# Side-chain requirements for a minibinder to an ArsR-type protein

The target is an ArsR-type helix-turn-helix domain-containing protein from Bacteroidota. Its binding site is mostly helical, combining a hydrophobic patch with acidic flanks.

Target sequence: MVIKYFMGATKAQHFTEAQNQLANYAKALAHPARIAILQYLLKQQTCICSNLVEELPLAQATISQHLKELKAVGLIKGNVEGTSVCYCIDHEKWEEVRATFLLLFTGKVAHTNNCC

Starting 70-residue binder: SAYFSPRSIDRIAPLVEEVLRDRAEDGESAEELREFVDRYLASFDPNDPNYPEFAAEMRERAEAVIERLQ

The predicted pose of the binder on its target:
Amino acid sequence: MVIKYFMGATKAQHFTEAQNQLANYAKALAHPARIAILQYLLKQQTCICSNLVEELPLAQATISQHLKELKAVGLIKGNVEGTSVCYCIDHEKWEEVRATFLLLFTGKVAHTNNCC
Amino acid sequence: SAYFSPRSIDRIAPLVEEVLRDRAEDGESAEELREFVDRYLASFDPNDPNYPEFAAEMRERAEAVIERLQ
């Protein structure tokens, strides 16, 4: 209700592109299963057409959904093919994601302050 | 082993420029903005074959923003 009256004002108070992009990447990483999948793919150092069910403590349907989430943001590329699942980390996107997080984490944190 | 492409530079540079403008609006000096850029670039692998182009482009675009804010 109040938001409708501030449509013009909200244009001046929208989030930055960097904030939105970083939040989108953070959301893609916000599940331990997806972290585990990425760590496994990093360890393999190549495209993997193996059955991730055997390597991870997750059901196949769950793994498939997490792979779709990671693919949607571009962190992995590949396809589900017939009898196997083939995926690789997209190195270019990996570096873009890292570069985007570094925009936040390069910021200086106060050594001490009065509020804490 | 080529990690940064022209596409990566085009996607990251506008975000860096945006962050610098926001930090300047928050009162950071030109020297503080340059220090941020130096720390940011120090976090990347200098042995990446495309790092020199990436770093040079980021510094050039950052300096253009900093000069305009002066």
């Amino acid at each position: 209700m109040v938001i409708k009256y501030f449509m013009g004002a909200t244009k001046a108070q929208h989030f930055t592109e960097a904030q939105n992009q970083l939040a989108n990447y953070a959301k893609a990483l916000a599940h331990p299963a997806r972290i585990a999948i990425l760590q496994y793919l990093l360890k393999q150092q190549t495209c993997i057409c193996s059955n991730l069910v055997e390597e991870l403590p997750l059901a196949q349907a769950t793994i498939s959904q997490h792979l779709k989430e990671l693919k949607a943001v571009g962190l992995i590329k590949g396809n589900v093919e017939g009898t196997s699942v083939c995926y690789c980390i997209d190195h270019e996107k990996w570096e873009e994601v890292r570069a985007t997080f570094l925009l936040l984490f390069t910021g200086k944190v106060a050594h001490t302050n009065n509020c804490c | 082993s080529a990690y940064f492409s022209p596409r990566s530079i085009d996607r990251i540079a506008p975000l860096v420029e945006e962050v610098l403008r926001d930090r300047a609006e928050d009162g950071e000096s030109a020297e503080e903005l340059r220090e941020f850029v130096d720390r940011y670039l120090a976090s990347f692998d200098p042995n990446d074959p495309n790092y020199p182009e990436f770093a040079a482009e980021m510094r050039e675009r950052a300096e253009a923003v900093i000069e305009r804010l002066q």

The binder's first helix lies against target Glu17, Ala18, Glu96, Ala99 and Leu103. Its second helix and following loop cover the target from Arg98 to Thr106, while its N-terminal loop meets Glu92 and Glu95. All structures and binding outcomes here are computational estimates, not measurements. Each mutant is made from, and compared with, the best design so far, called the current lead.

## 1. L15F and E35Q

Within the binder, L15F and E35Q together decrease predicted affinity. Phe15 keeps leucine's contacts with target Glu17 and Ala18 and adds Gln21, while Gln35 gives up a glancing contact with target Lys108. These contacts do not clearly explain the decline.

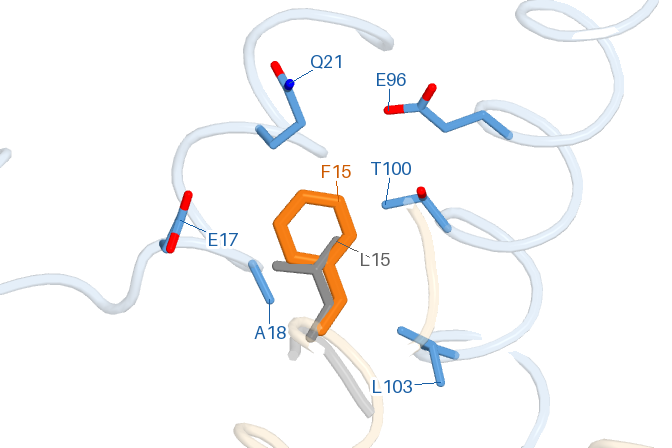
L15F beside target Glu17, Ala18 and Gln21, with the old side chain gray, the new one orange and target residues blue. Dashes in these pictures mark polar contacts in a single prediction; only those that persist from model to model count as bonds in the text.

## 2. S8R, D22L and Y40H

Following S8R, D22L and Y40H, predicted binding is severely impaired, and the binder cannot be placed reliably. Ser8 and Asp22 only graze the target in the lead, whereas Tyr40 covers target Ala99, Leu102, Leu103 and Thr106. The smaller, more polar histidine is therefore the likeliest cause, though it is not isolated.

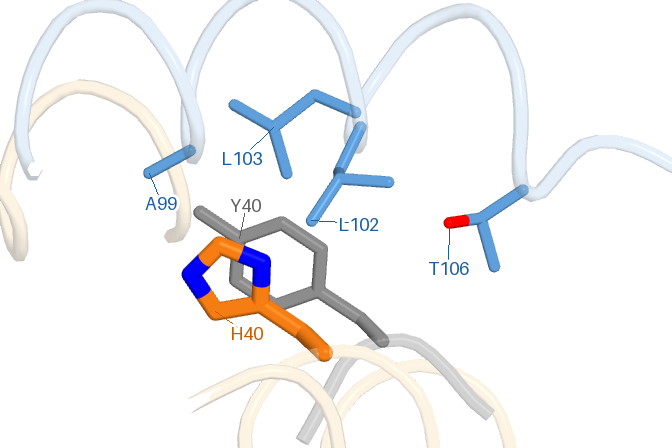
Y40H with target Ala99, Leu102, Leu103 and Thr106.

## 3. F36Y and A42S

The F36Y/A42S mutant is expected to bind more tightly and becomes the current lead. In the second helix, Tyr36 still rests on target Thr106 and gains a hydrogen bond to the backbone of target Leu103. Position 42 makes no lasting contact, so the added hydroxyl at 36 is the plausible, though unproven, source of the gain.

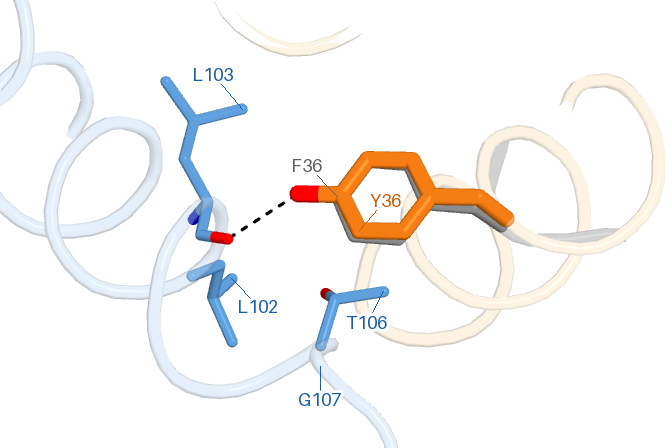
F36Y with target Leu103 and Thr106.

## 4. L15D

The L15D change lowers predicted affinity. Asp15 retains target Ala18 but loses Glu17, and binder Tyr3 and Glu18 also shed contacts. A short carboxylate probably packs less well than leucine and may be repelled by target Glu17.

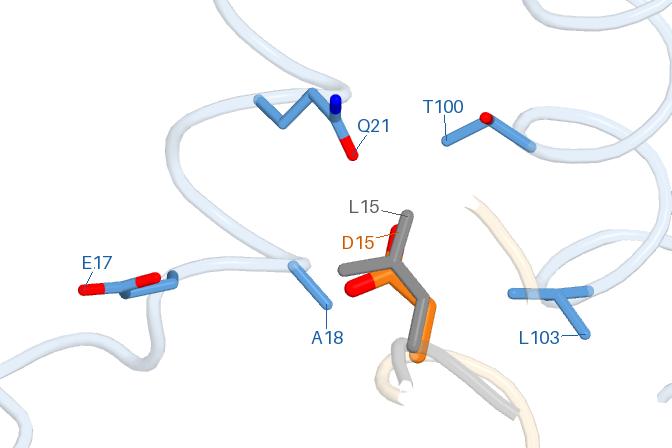
L15D with target Glu17 and Ala18.

## 5. S43D

After S43D, modelled binding is essentially unchanged, and the lead stands. Both residues contact target Leu102 and form a backbone hydrogen bond with target Arg98, an interaction that plausibly depends little on the side chain.

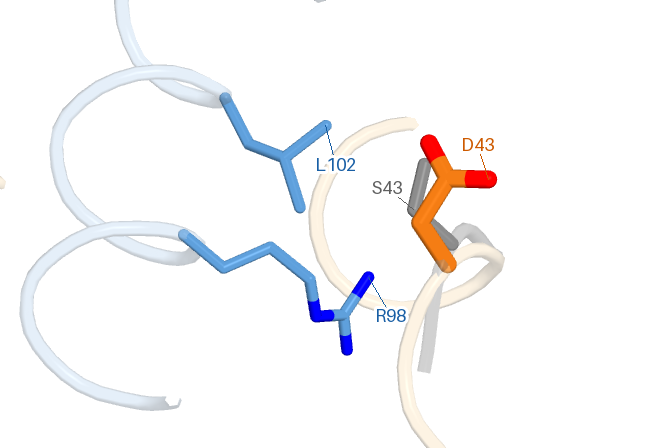
S43D with target Arg98 and Leu102.

## 6. F44L

The F44L mutant is predicted to bind far less tightly, and no dependable complex emerges. Phe44, in the loop after the second helix, lies on target Ala99 and Leu102. Hydrophobicity alone appears insufficient here, perhaps because leucine lacks the ring's broad, flat face.

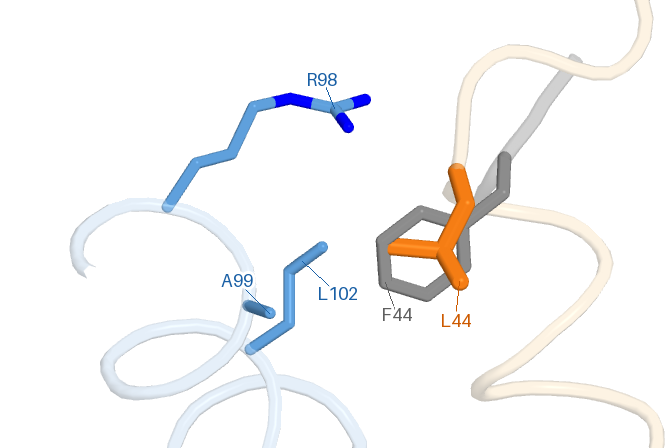
F44L with target Ala99 and Leu102.

## 7. S8Y, R11H and Y40F

Together, S8Y, R11H and Y40F sharply decrease computed affinity. Tyr8 gains contacts with target Glu95 and Glu96, but His11 loses arginine's salt bridge to Glu96. Phe40 loses both the hydrogen bond to the backbone of target Ala99 and the contact with Thr106. The lost polar interactions may outweigh the new packing, although their shares are unknown.

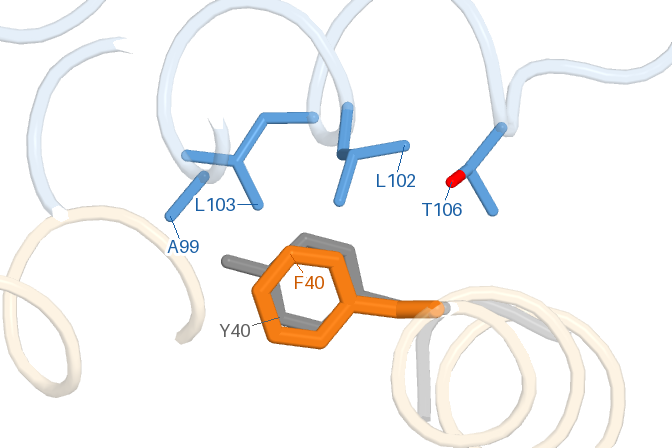
Y40F with target Ala99, Leu102, Leu103 and Thr106.

## 8. E18H and F44Y

With E18H and F44Y, predicted binding is greatly impaired and the binder's placement is uncertain. In the lead, Glu18 hydrogen-bonds to the backbone of target Glu17 and Ala18, and Phe44 occupies the hydrophobic patch. Either change could be responsible.

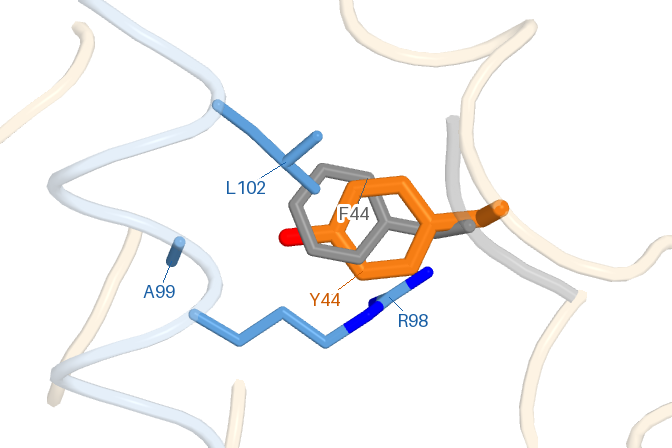
F44Y with target Arg98, Ala99 and Leu102.

## 9. E18H, S43R and F44M

The E18H/S43R/F44M mutant is expected to bind much more weakly, again without a credible binding geometry. Methionine removes the ring from the hydrophobic patch, and Arg43 may bring positive charge near target Arg98. Neither effect can be separated from that of His18.

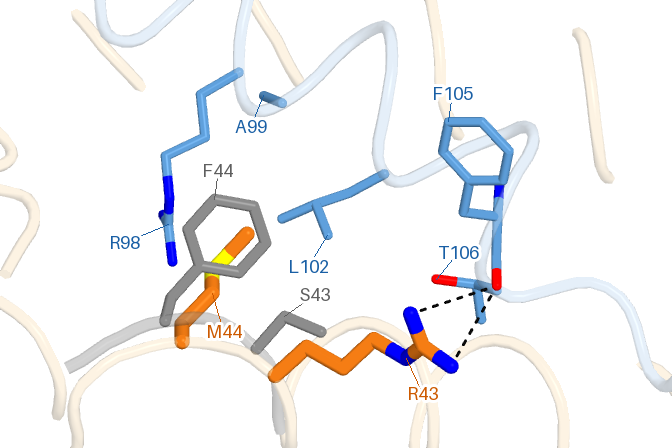
S43R and F44M with target Arg98, Ala99 and Leu102.

## 10. Y3W, S5N and F44M

The combination of Y3W, S5N and F44M greatly reduces predicted affinity. Trp3 adds target His91 to its contact with Glu95, and Asn5 preserves the hydrogen bond to target Glu92. Met44 reaches target Ala99 but no longer Leu102, making it the main suspect.

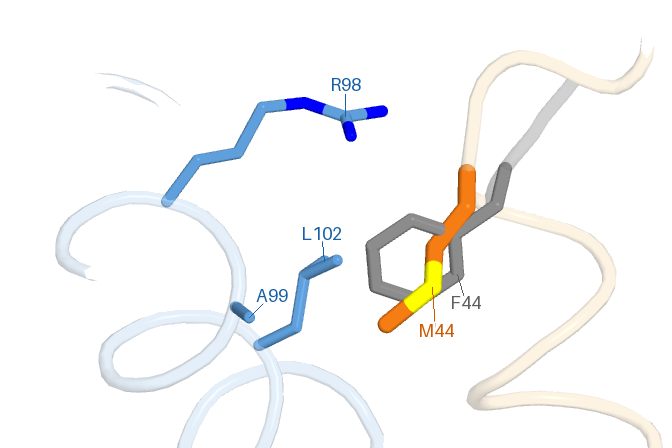
F44M with target Ala99 and Leu102.

## 11. R7Q, D22E and R39K

Following R7Q, D22E and R39K, the complex shows impaired predicted binding. Position 7 remains peripheral, and Glu22 settles against target Thr16. Lys39 touches target Thr106 but loses arginine's hydrogen bond to its backbone and the packing with Lys108, suggesting that positive charge alone cannot replace the guanidinium group.

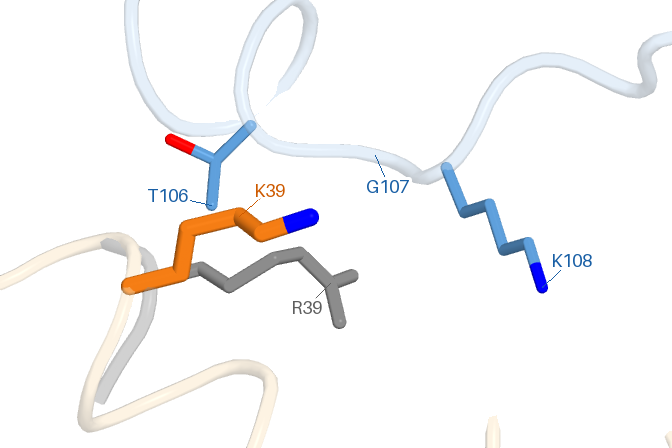
R39K with target Thr106 and Lys108.

## 12. E18S

Taken alone, E18S is predicted to tighten binding, and this mutant becomes the current lead. Ser18 keeps the hydrogen bond to the backbone of target Ala18 while giving up Thr16 and Glu17. Binder Phe4 and Leu15 gain contacts with target Ala99 and Gln21, respectively. Removing a bulky acid beside target Glu17 may let the helix seat better.

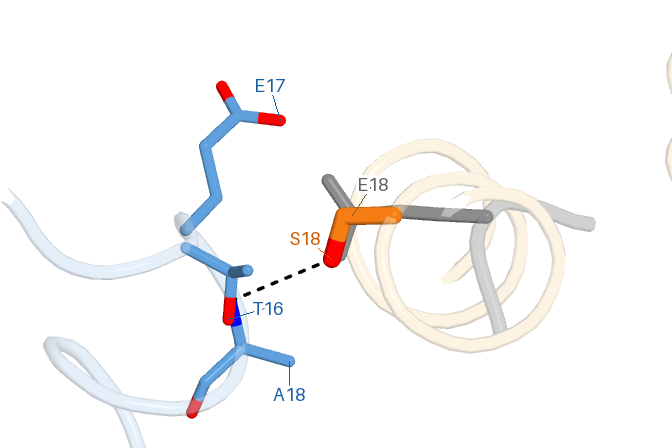
E18S with target Thr16, Glu17 and Ala18.

## 13. R39Y

The R39Y change causes a large drop in computed affinity. Like lysine, tyrosine touches target Thr106 without hydrogen-bonding to its backbone. Binder Arg7 also loses a salt bridge to target Glu92. Arginine's hydrogen bond apparently matters more than any repulsion from target Lys108.

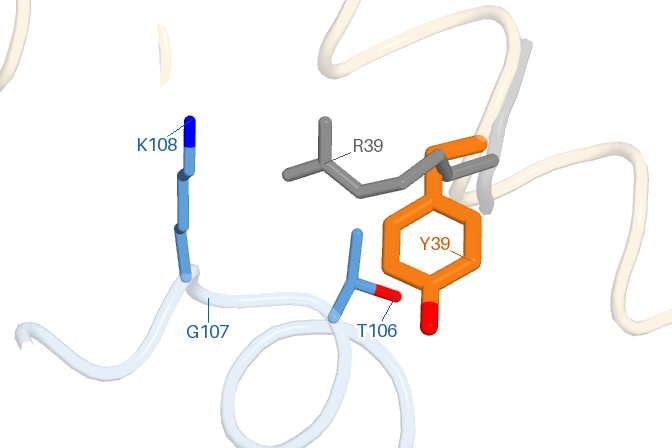
R39Y with target Thr106 and Lys108.

## 14. F44Y

With F44Y alone, modelled binding is severely impaired. The ring keeps target Leu102 but trades Ala99 for Arg98, and binder Phe4 and Ser8 lose contacts with target Ala99 and Glu96, respectively. The hydroxyl probably fits poorly in this nonpolar spot and shifts the binder.

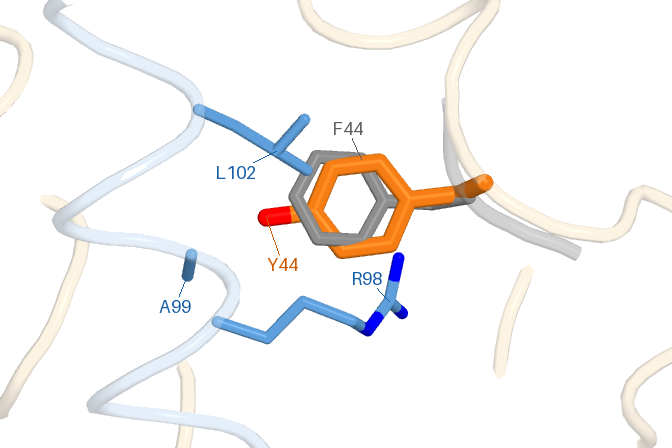
F44Y with target Arg98, Ala99 and Leu102.

## 15. S18E, D22Q and Y40W

The S18E/D22Q/Y40W mutant is expected to bind less tightly. Trp40 reproduces tyrosine's contacts, although binder Phe4 and Ile12 leave target Ala99, and Gln22 loosens from target Thr16. Glu18 makes more hydrogen bonds than serine but returns negative charge beside target Glu17. That reversal may explain the loss, leaving tryptophan's effect unresolved.

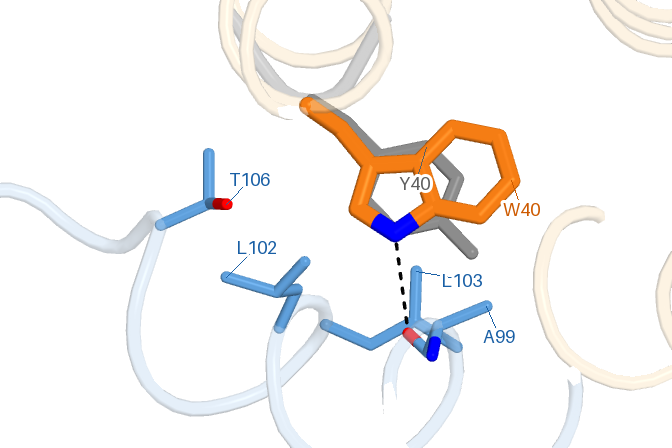
Y40W with target Ala99, Leu102, Leu103 and Thr106.

## 16. L15V and F44Y

Combining L15V with F44Y markedly decreases predicted affinity. The shorter Val15 exchanges target Glu17, Ala18 and Gln21 for Leu103, while Tyr44 touches only target Arg98. Since F44Y alone produces a large loss, valine's contribution is unclear.

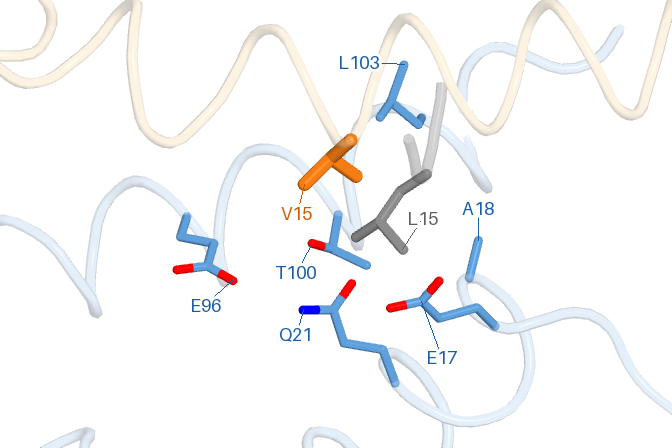
L15V with target Glu17, Ala18, Gln21 and Leu103.

## 17. E25N

Following E25N, predicted binding is about the same, and the mutation is not kept. Neither side chain at this first-helix position engages the target consistently.

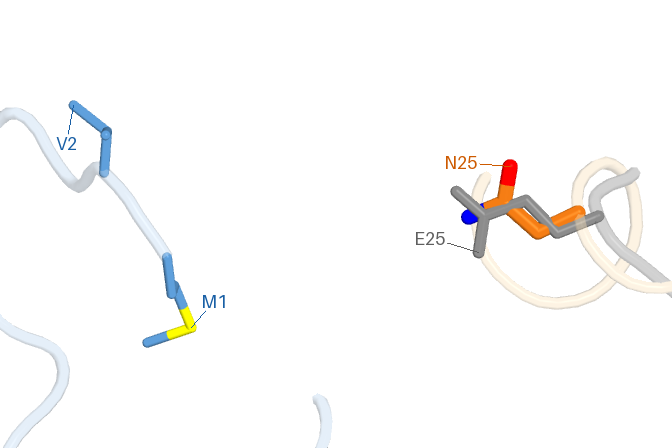
E25N with target Met1 and Val2.

## 18. F4R, P14R and S43N

The F4R/P14R/S43N mutant is predicted to bind more tightly and becomes the current lead. Arg4 trades packing on target Glu95 and Ala99 for a salt bridge to Glu95, despite nearby Arg98. Arg14 forms a salt bridge to target Glu17, which proline only brushes, and Asn43 retains serine's contacts. Binder Arg7 loses its bridge to target Glu92. Better charge complementarity is a reasonable explanation, but no mutation is isolated.

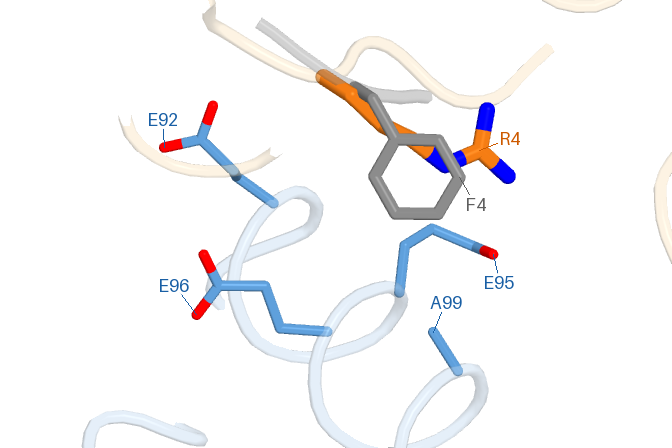
F4R with target Glu92, Glu95, Glu96 and Ala99.

## The final design and the target's preferences

This last lead is the best design overall, carrying F4R, P14R, E18S, F36Y, A42S and S43N. Its modelled interface is confident, and its predicted binding is far better than that of the starting binder.

Final sequence: SAYRSPRSIDRIARLVESVLRDRAEDGESAEELREYVDRYLSNFDPNDPNYPEFAAEMRERAEAVIERLQ

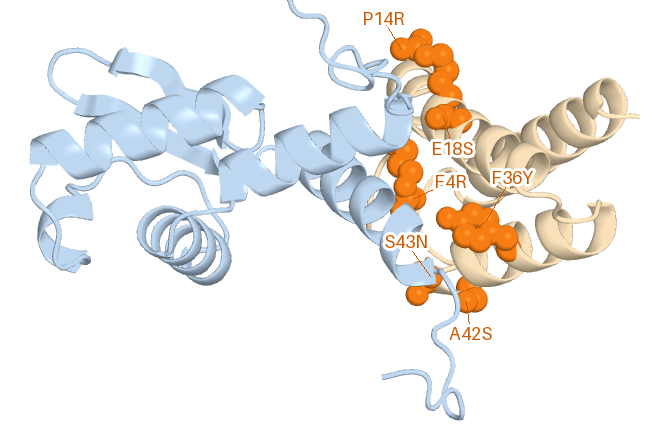
The final complex, with the target pale blue, the binder pale orange and side chains that differ from the start as orange spheres.

The predictions favor a hydrophobic center held in place by hydrogen bonds to the target backbone. Binder Phe44 covers target Ala99 and Leu102. Leucine and tyrosine each fare badly there, as do both mutants containing methionine. Binder Tyr36, Arg39 and Tyr40 bond to the backbone of target Leu103, Thr106 and Ala99, respectively, so replacements lacking a suitably placed donor are best avoided. The evidence is most direct for Arg39, since positions 36 and 40 change only alongside others.

Around this center, the predictions favor leucine at binder position 15 and a small, neutral serine at 18, with acids avoided at both, near target Glu17. Arginines at binder positions 4, 11 and 14 appear to suit target Glu95, Glu96 and Glu17, although none is tested alone. Position 43 tolerates small polar or acidic side chains, and position 25 appears to contribute little.